Client: My target is a GNAT acetyltransferase domain-containing protein from Apibacter, possibly just one domain of it: MKFEKLNLLDLNEVIFIENIYTKSFPVEERRPTDKMFKIYEDYKDKFKILLCIKDNERIGFITYWKLNNFIFIEHFAISSDYRRLGYGSKIMQLFIKKISLPIVLEVEPPSSHWDERRIIFYERLGFKLWNTIEYMQPSYHQDGKSYPMKLMSLREINIDKEYQNVINLIHSEVYHV

The starting binder is an antibody Fv: VH: QVQLVQSGAEVKKPGSSVKVSCKASGGSISDYSISWVRQAPGQGLEWMGWIDPGDGKTNYAQKFQGRVIITADESSNTAYMELNSLKSEDTAVYYCAKGPTYQTRDKRRPFIGILDIWGQGTMVTVSS VL: DIVLTQTPLSLPVSLGDQASISCRSSQSLLDADGDIRLHWYLQKPGQSPKLLIYKASRRYSGVPDRFSGSGSGTDFTLKISRVEAEDLGVYFCSQESDDKRVTFGAGTKLELK

Predicted structure:
């Protein structure tokens, strides 16, 4: 398994990401595809898109932000054709090994069996849930909405001291609020 | 950047055959679908057929069934279109163009008609 | 067979004008996966065609944002917000809704008045 940087000139790669992005994430959980590619083109030093490759086949993708001293994973998906084969865990382990900075991500608050399974998935990879921090995810769509979520992190972050700075960077850089 | 370079212009007699080549550079031809599209003088575009290099399958427009043979050779990185039993109305510029490929496990129908890189075209003139 | 009808066949413009080109399909181009199988090309004089828009509305890499595509089902439109000299040429729509087959519209020539 390996990663490849998205090449916007490669139509195979672009169409693959368009399909998996729109199938994996409802409209309220993502920006329009054209805007994601525009951000990637305009802000390559901050916003990254990786294809996940197994046996010369594209199986998924990861989008992430370099925000000062940490990485924020925005979207991660394995194609439905390759799910339930353990590839999600293996790909995330490889990504974690590539990155030396602390890593932050959003998860749904634990209310359903599926929400709890997703938290356990990241906990098995070494992520820690920010139990005591209330976090609101801004909307992608300038509709005045926000959504209660939880943050998880890997590696050293002094949560009690730094949590507000981390949230502010995510809101300003990723959600433009 | 992928480029497609086609063979030179040809003058042919009615009843003969022509074989046009399309060489890829900047990537492997096996990573692309290859379509052939022709354009008669002063006319629009006419799709002739397509090859999937992953499985070697071809699909031809009904008008050309039985007359056209599309092939690809990975070792030379070249696709070919052969048109048999030429008539004067086959006088046209013949283009090769690449599009996306089909992955083995991909359950979605491939987009064979999104043609992002085109060759320069090959003029084939059929006259007695 | 799916027939694509483009209108107008010739569109005279002045530089800086808006331009709008229509493509109508004899059948819906929305596939079972929710993708619209309609694409747009520009052919400049003496050149090979170039991809502009795919899936009705997706701008190909490097295409200026003055080009936009819209429509669903059977009726599709390509718009140019401010025509520039390099935009002159023949515009073709194409479809691939039939199994592994492609057809083109007859073309719309964008030309100076």
């Amino acid at each position: 398994m390996k990663f490849e940087k998205l090449n916007l000139l490669d139509l195979n790669e672009v169409i693959f990401i368009e399909n998996i992005y729109t199938k994996s994430f409802p409209v309220e959980e993502r920006r329009p595809t054209d805007k994601m590619f525009k951000i990637y083109e305009d802000y390559k030093d901050k916003f990254k898109i990786l294809l996940c490759i197994k046996d010369n086949e594209r199986i998924g993708f990861i989008t992430y932000w370099k925000l000062n001293n940490f990485i924020f994973i925005e979207h991660f998906a394995i194609s439905s054709d390759y799910r339930r084969l353990g590839y999600g865990s293996k790909i995330m382990q490889l990504f974690i090994k590539k990155i030396s900075l602390p890593i932050v991500l959003e998860v749904e608050p634990p209310s359903s069996h599926w929400d709890e399974r997703r938290i356990i998935f990241y906990e098995r990879l070494g992520f820690k849930l920010w139990n005591t921090i209330e976090y609101m995810q801004p909307s992608y769509h300038q509709d005045g909405k926000s959504y209660p979520m939880k943050l998880m992190s890997l590696r050293e972050i002094n949560i009690d001291k730094e949590y507000q700075n981390v949230i502010n960077l995510i809101h300003s850089e990723v959600y433009h609020v | 950047q992928v480029q497609l370079v086609q063979s030179g212009a040809e003058v042919k007699k009615p009843g003969s055959s022509v074989k046009v080549s399309c060489k890829a550079s900047g990537g492997s031809i096996s990573d692309y679908s290859i379509s052939w599209v022709r354009q008669a003088p002063g006319q629009g575009l006419e799709w002739m057929g397509w090859i999937d290099p992953g499985d070697g399958k071809t699909n031809y427009a009904q008008k050309f069934q039985g007359r056209v043979i599309i092939t690809a050779d990975e070792s030379s990185n070249t696709a070919y279109m052969e048109l048999n039993s030429l008539k004067s109305e086959d006088t046209a510029v013949y283009y090769c163009a690449k599009g996306p490929t089909y992955q083995t496990r991909d359950k979605r129908r491939p987009f064979i008609g999104i043609l992002d890189i085109w060759g320069q075209g090959t003029m084939v003139t059929v006259s007695s | 067979d799916i027939v694509l009808t483009q209108t107008p066949l010739s569109l005279p413009v002045s530089l800086g004008d808006q331009a709008s080109i229509s493509c109508r399909s004899s059948q819906s181009l929305l596939d079972a996966d929710g993708d619209i199988r309609l694409h747009w090309y520009l052919q400049k004089p003496g050149q090979s065609p170039k991809l502009l828009i795919y899936k009705a509305s997706r701008r190909y890499s490097g295409v200026p944002d003055r080009f936009s595509g819209s429509g669903s089902g059977t009726d599709f439109t390509l718009k140019i917000s401010r025509v520039e000299a390099e935009d002159l040429g023949v515009y073709f729509c194409s479809q691939e809704s039939d199994d592994k087959r492609v057809t083109f519209g007859a073309g719309t020539k964008l030309e100076l008045k």

How does it sit on the target?

Consultant: All structures and binding outcomes here are computed predictions, not measurements. Numbering is sequential along each chain.

CDR-H3 lies across a target helix, with VH P100, F111, I114 and D116 covering target L11 and I15 between them. The backbones of VH D31 and T101 hydrogen-bond to target N12, and VH R105 rests on target Y82 in a nearby loop. VL Y54, K55 and R58 gather around target E18.

Client: The first trial is VL S61Y, in CDR-L2, where the serine only grazes target L8 and L9. Does it improve the binder?

Consultant: It appears so in the predictions. The tyrosine lies against both leucines and hydrogen-bonds to target E41. Its ring probably covers hydrophobic surface that serine is too small to reach. This becomes the baseline, the design that further edits build on.

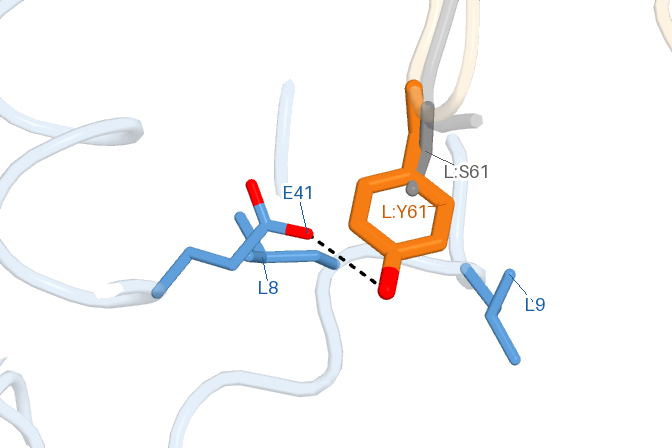
VL S61Y beside target L8, L9 and E41, with the old side chain gray, the new one orange and target residues blue. Here and below, any dashes link polar atoms that lie close in one sampled model; the text goes by what most predictions agree on, which may be fewer bonds.

Client: VL K55, in CDR-L2, forms a salt bridge with target E18 and a hydrogen bond to target N19. Is VL K55T good or bad for binding?

Consultant: Bad, as modelled. Threonine loses both bonds and only brushes target I15, while VH D31 loses its bond to target N12. The missing polar contacts may contribute, or the branched threonine may fit poorly.

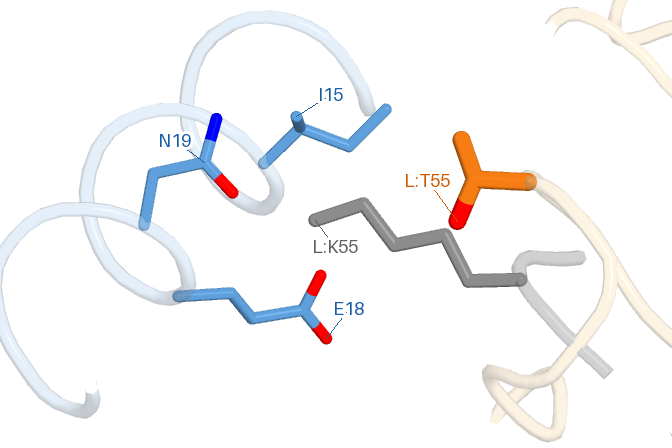
VL K55T with target I15, E18 and N19.

Client: Does replacing that same lysine with asparagine, VL K55N, make it bind better?

Consultant: No, predicted binding stays about the same. Asparagine makes no lasting contact, so the lysine's bonds seem dispensable. VH Y102 gains contact with target F16 and N19 as VH Q103 leaves target E57 and R58, a shift that may compensate. The baseline keeps lysine.

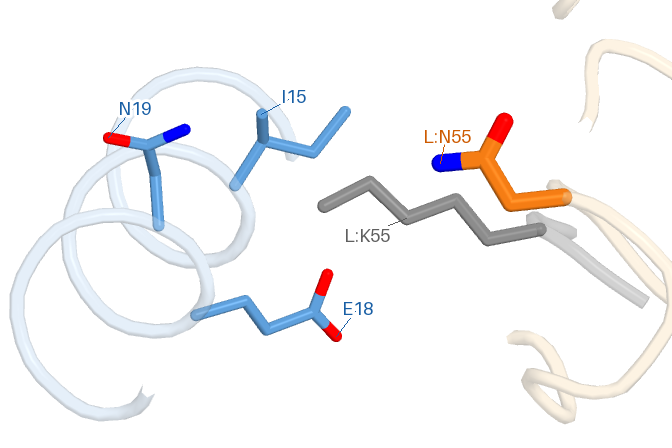
VL K55N with target I15, E18 and N19.

Client: VH T104, in CDR-H3, hydrogen-bonds to target E57. Does VH T104N bind less well than the baseline?

Consultant: No, it is predicted to bind about as well. Asparagine hardly reaches target E57, suggesting that bond contributes little. Threonine stays.

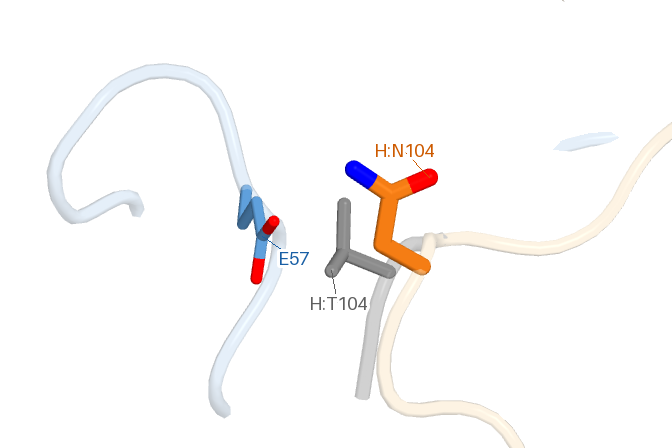
VH T104N with target E57.

Client: VH D106, also in CDR-H3, sits near another negative charge, target D81. Is binding increased, decreased or unchanged by VH D106S?

Consultant: Unchanged, by prediction. Serine removes the like charge but scarcely meets target D81, so any repulsion is probably mild. The edit is not kept.

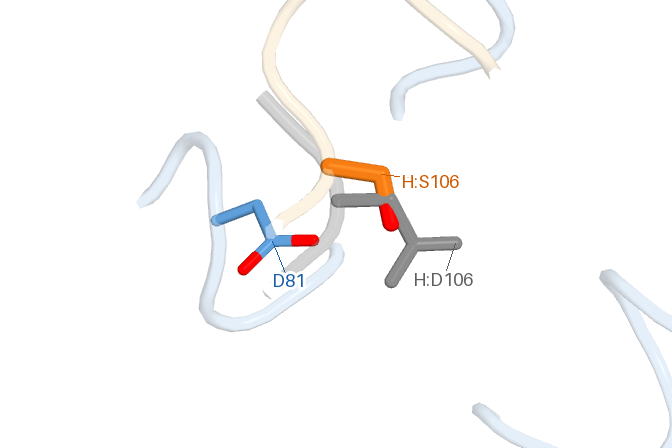
VH D106S with target D81.

Client: What's the verdict on VH P100T with VH D106R? The proline rests on target L11 and I15, and the aspartate neighbours target D81.

Consultant: Unfavourable, with far weaker predicted binding. No reliable pose emerges, so the new contacts are unknown. Losing proline might loosen CDR-H3, or arginine might be too bulky, but the pair doesn't separate those possibilities.

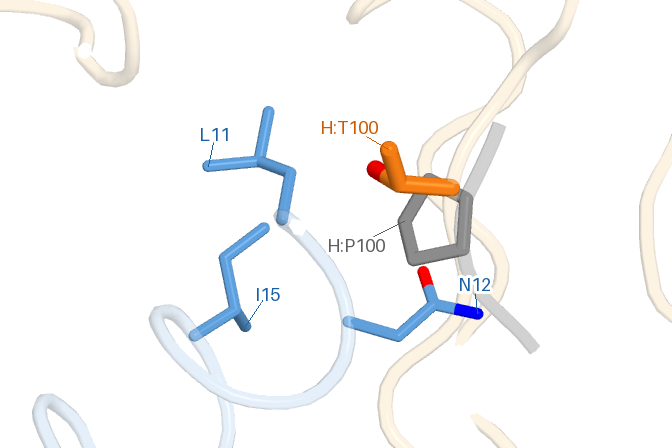
VH P100T with target L11, N12 and I15.

Client: VH Y32, in CDR-H1, leans on target N12. Is the binder improved by VH Y32N?

Consultant: It appears not; computed binding holds level. Asparagine hydrogen-bonds to target N12, which VH P100 now also touches. These contacts plausibly make up for the ring. The baseline retains tyrosine.

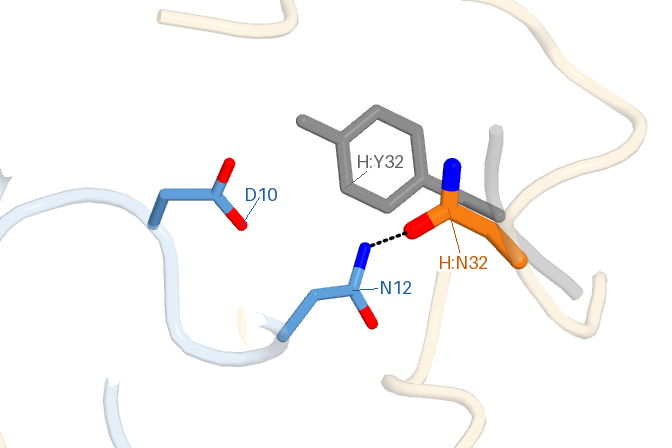
VH Y32N with target D10 and N12.

Client: VH R105, in CDR-H3, lies against target Y82 and hydrogen-bonds to the backbone of target D81. Good or bad for binding: VH R105N?

Consultant: Bad, the predictions say. Asparagine only skims both residues, and VL Y61 loses its bond to target E41. Arginine's length is probably what lets it engage this loop.

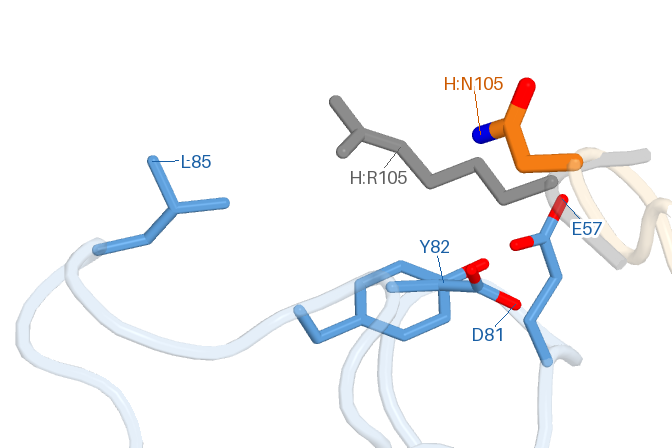
VH R105N with target E57, D81, Y82 and L85.

Client: VH Y32 contacts target N12, while VL Y60, in CDR-L2, just brushes target L11. Do VH Y32F and VL Y60F together improve binding?

Consultant: No, the pair is expected to bind worse. VL F60 settles onto target L11, but VH F32 has no stable contact. Each edit removes only a hydroxyl, so at least one of those polar groups likely helps.

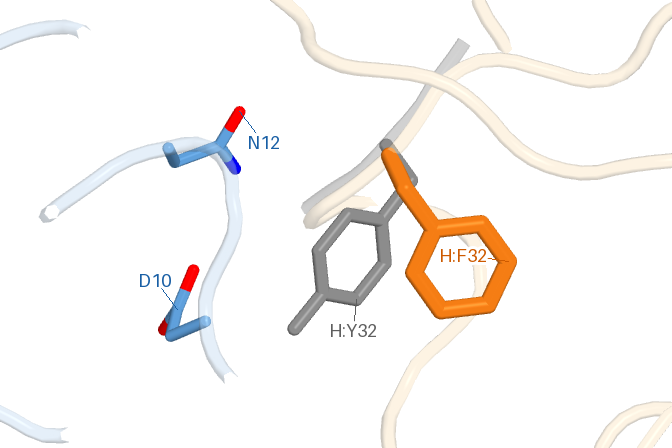
VH Y32F with target D10 and N12.

Client: VL Y60R replaces that same tyrosine at the edge of target L11. Does it bind less well than the baseline?

Consultant: No, it is predicted to bind better. Arginine lies along target L11 and hydrogen-bonds to the backbones of target L8 and L9. Its hydrocarbon stem seems to suit the leucine, while its tip can donate to backbone carbonyls. VL Y60R joins VL S61Y in the baseline.

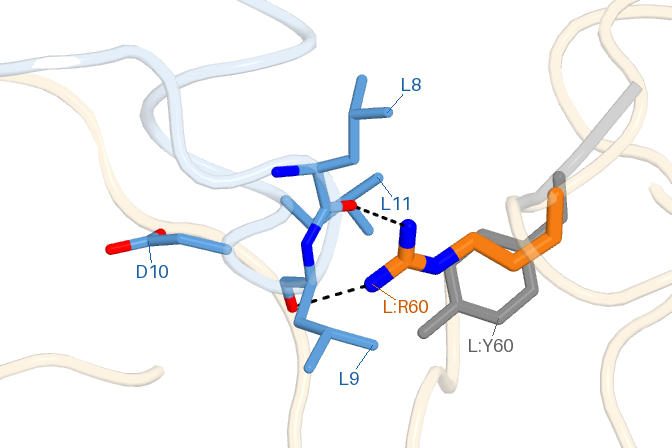
VL Y60R with target L8, L9, D10 and L11.

Client: How would you classify VH R105W with VL R59D? VH R105 holds target D81 and Y82, and VL R59, in CDR-L2, grazes target D34.

Consultant: Predicted binding is sharply decreased, and the binder cannot be placed with confidence. Losing VH R105 is a plausible cause, given the asparagine result, but a new negative charge near target D34 could also hurt.

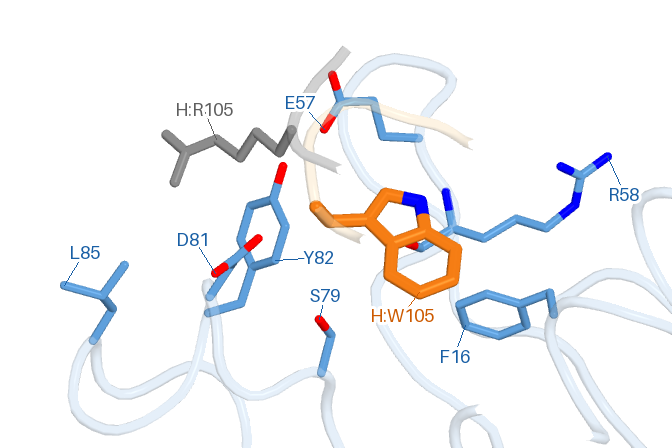
VH R105W with nearby target residues, including D81, Y82 and L85.

Client: What's the verdict on VH D106I, replacing the aspartate beside target D81?

Consultant: Unfavourable, with much weaker modelled binding. Isoleucine only skims target S79, D81 and Y82. VH P100 and I114 lose target L11, and VH D31 loses target N12, despite new hydrogen bonds elsewhere. Since serine is tolerated, the likely trouble is a branched hydrophobic side chain displacing the loop.

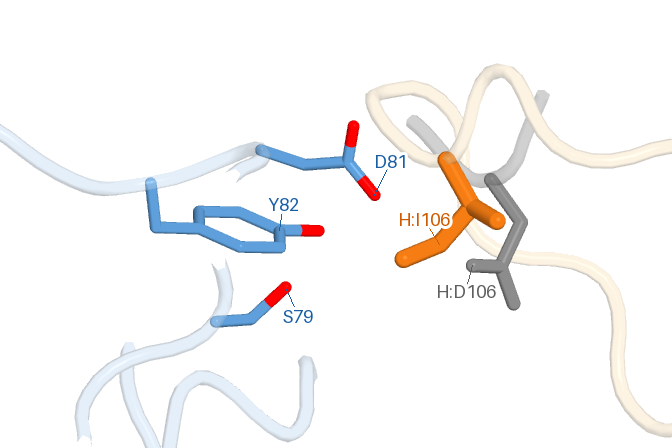
VH D106I with target S79, D81 and Y82.

Client: VH D31, in CDR-H1, bonds through its backbone to target N12, and VL R37, in CDR-L1, has no persistent target contact. Is the binder improved by VH D31N with VL R37K?

Consultant: It appears so; predicted binding rises. VH N31 keeps the backbone bond, and VL K37 still lacks a stable contact, so the edited residues' contacts don't explain the gain.

Elsewhere, VH Y102 gains packing against target F16 and a hydrogen bond to target N19, VH P100 reaches target N12, and VH Q103 leaves target E57 and R58. CDR-H3 may sit better on the helix, though neither edit can be credited alone. Both enter the baseline.

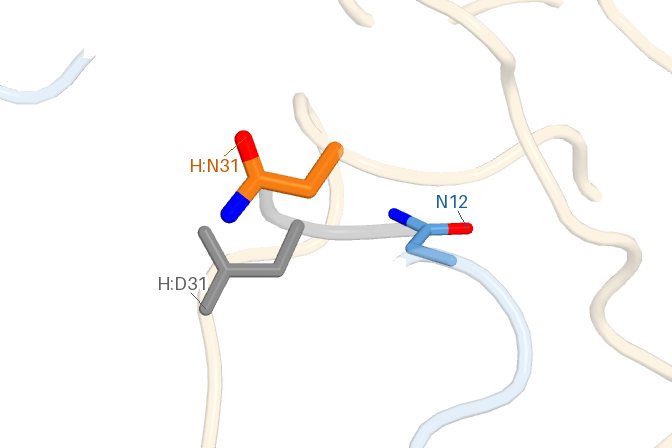
VH D31N with target N12.

Client: In CDR-H3, VH Y102 now covers target I15, F16 and N19, while VH I114 lightly touches target L11 and I15. Good or bad: VH Y102T with VH I114A?

Consultant: Bad, by a large predicted margin, with no trustworthy pose. Both edits shrink side chains facing the helix. The tyrosine has more contact to lose, but its share isn't isolated.

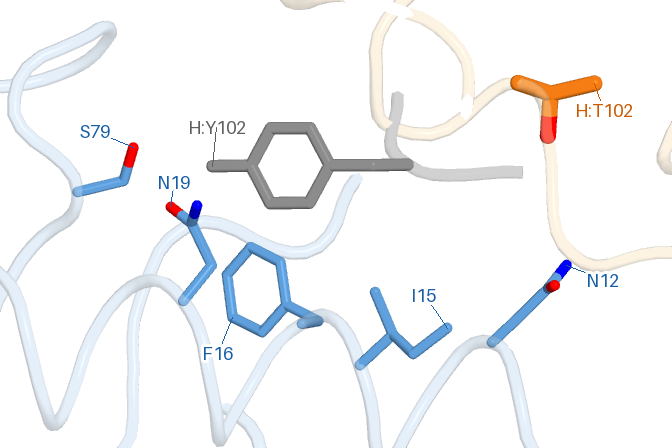
VH Y102T, with the variant laid onto the earlier design's pose, beside target N12, I15, F16, N19 and S79.

Client: VH T104 now rests on target D81 and Y82, hydrogen-bonding to the aspartate. Framework residue VL Y54 contacts target L11 and hydrogen-bonds to target E18. Does VH T104G with VL Y54V bind better?

Consultant: No, it is computed to bind far worse, and its placement is uncertain. Glycine may make the loop too flexible, and valine cannot supply tyrosine's hydrogen bond. Either or both could be responsible.

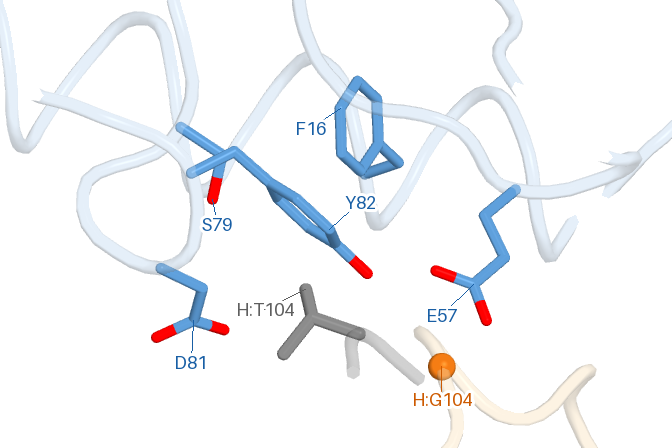
VH T104G with target F16, E57, S79, D81 and Y82.

Client: VL Y61 lies against target L8, L9 and E41. Does VL Y61K bind less well than the baseline?

Consultant: Yes, less well in the predictions. Lysine still touches both leucines and forms a salt bridge with target E41, while VH Y102 loses target I15. With tyrosine outdoing both serine and lysine, a broad ring seems more useful here than a charge pair.

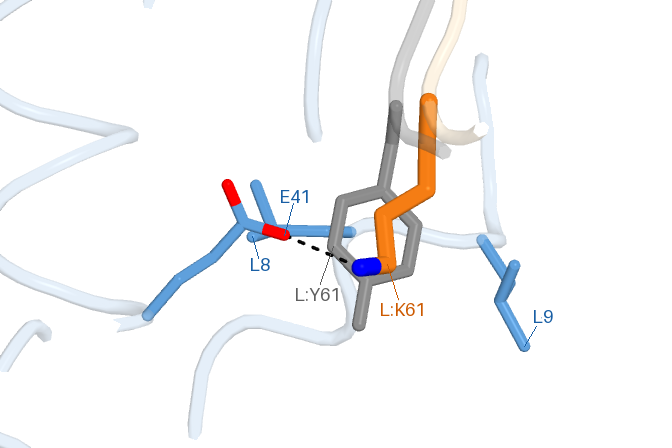
VL Y61K with target L8, L9 and E41.

Client: Classify VH Y102V with VH T104R. The tyrosine covers target I15, F16 and N19, and the threonine meets target D81 and Y82.

Consultant: Greatly decreased predicted binding. Neither new residue keeps a stable target contact, and VH R105 loses its backbone bond to target Y82. VL gains some contacts, apparently too little to offset CDR-H3 loosening at both helix and loop. The two edits' effects can't be separated.

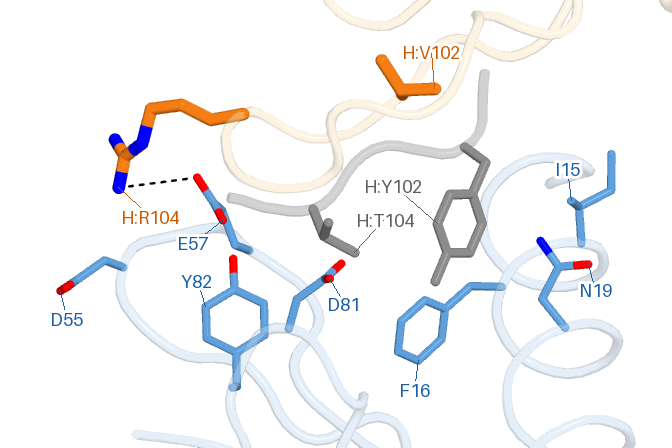
VH Y102V and VH T104R with target residues including I15, F16, N19, D81 and Y82.

Client: Which design comes out best overall?

Consultant: The one carrying VL S61Y, VL Y60R, VH D31N and VL R37K. It is predicted to bind far better than the start, with a confidently modelled interface: VH: QVQLVQSGAEVKKPGSSVKVSCKASGGSISNYSISWVRQAPGQGLEWMGWIDPGDGKTNYAQKFQGRVIITADESSNTAYMELNSLKSEDTAVYYCAKGPTYQTRDKRRPFIGILDIWGQGTMVTVSS VL: DIVLTQTPLSLPVSLGDQASISCRSSQSLLDADGDIKLHWYLQKPGQSPKLLIYKASRRRYGVPDRFSGSGSGTDFTLKISRVEAEDLGVYFCSQESDDKRVTFGAGTKLELK

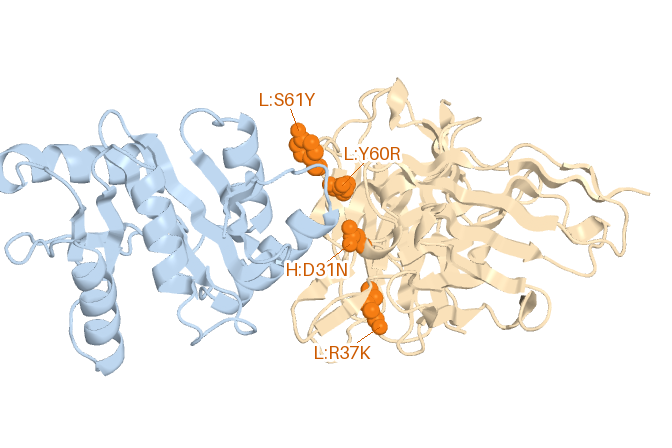
The whole final complex, with the target pale blue, the binder pale orange and side chains that differ from the start as orange spheres.

Client: So what does this target want from a binder?

Consultant: The predictions favor covering target L8, L9 and L11 with side chains that combine packing surface and a polar tip. Tyrosine at VL 61 and arginine at VL 60 each help as single edits.

Along the helix, the favored design puts VH P100 and F111 on target I15, VH Y102 across target I15, F16 and N19, and VL Y54 and R58 at target E18. Backbone bonds from VH N31 and T101 hold target N12. Evidence for keeping VH P100, VH Y102 and VL Y54 comes only from paired edits, as does the gain from VH D31N with VL R37K.

At target D81 and Y82, the predictions favor a long arginine at VH 105 and small polar residues at VH 104 and 106. They argue against isoleucine at VH 106, threonine at VL 55 and shrinking the aromatics on the helix. Charge matching alone is a poor guide: removing a like charge at VH 106 brings no predicted gain, and trading the ring at VL 61 for a salt bridge weakens predicted binding.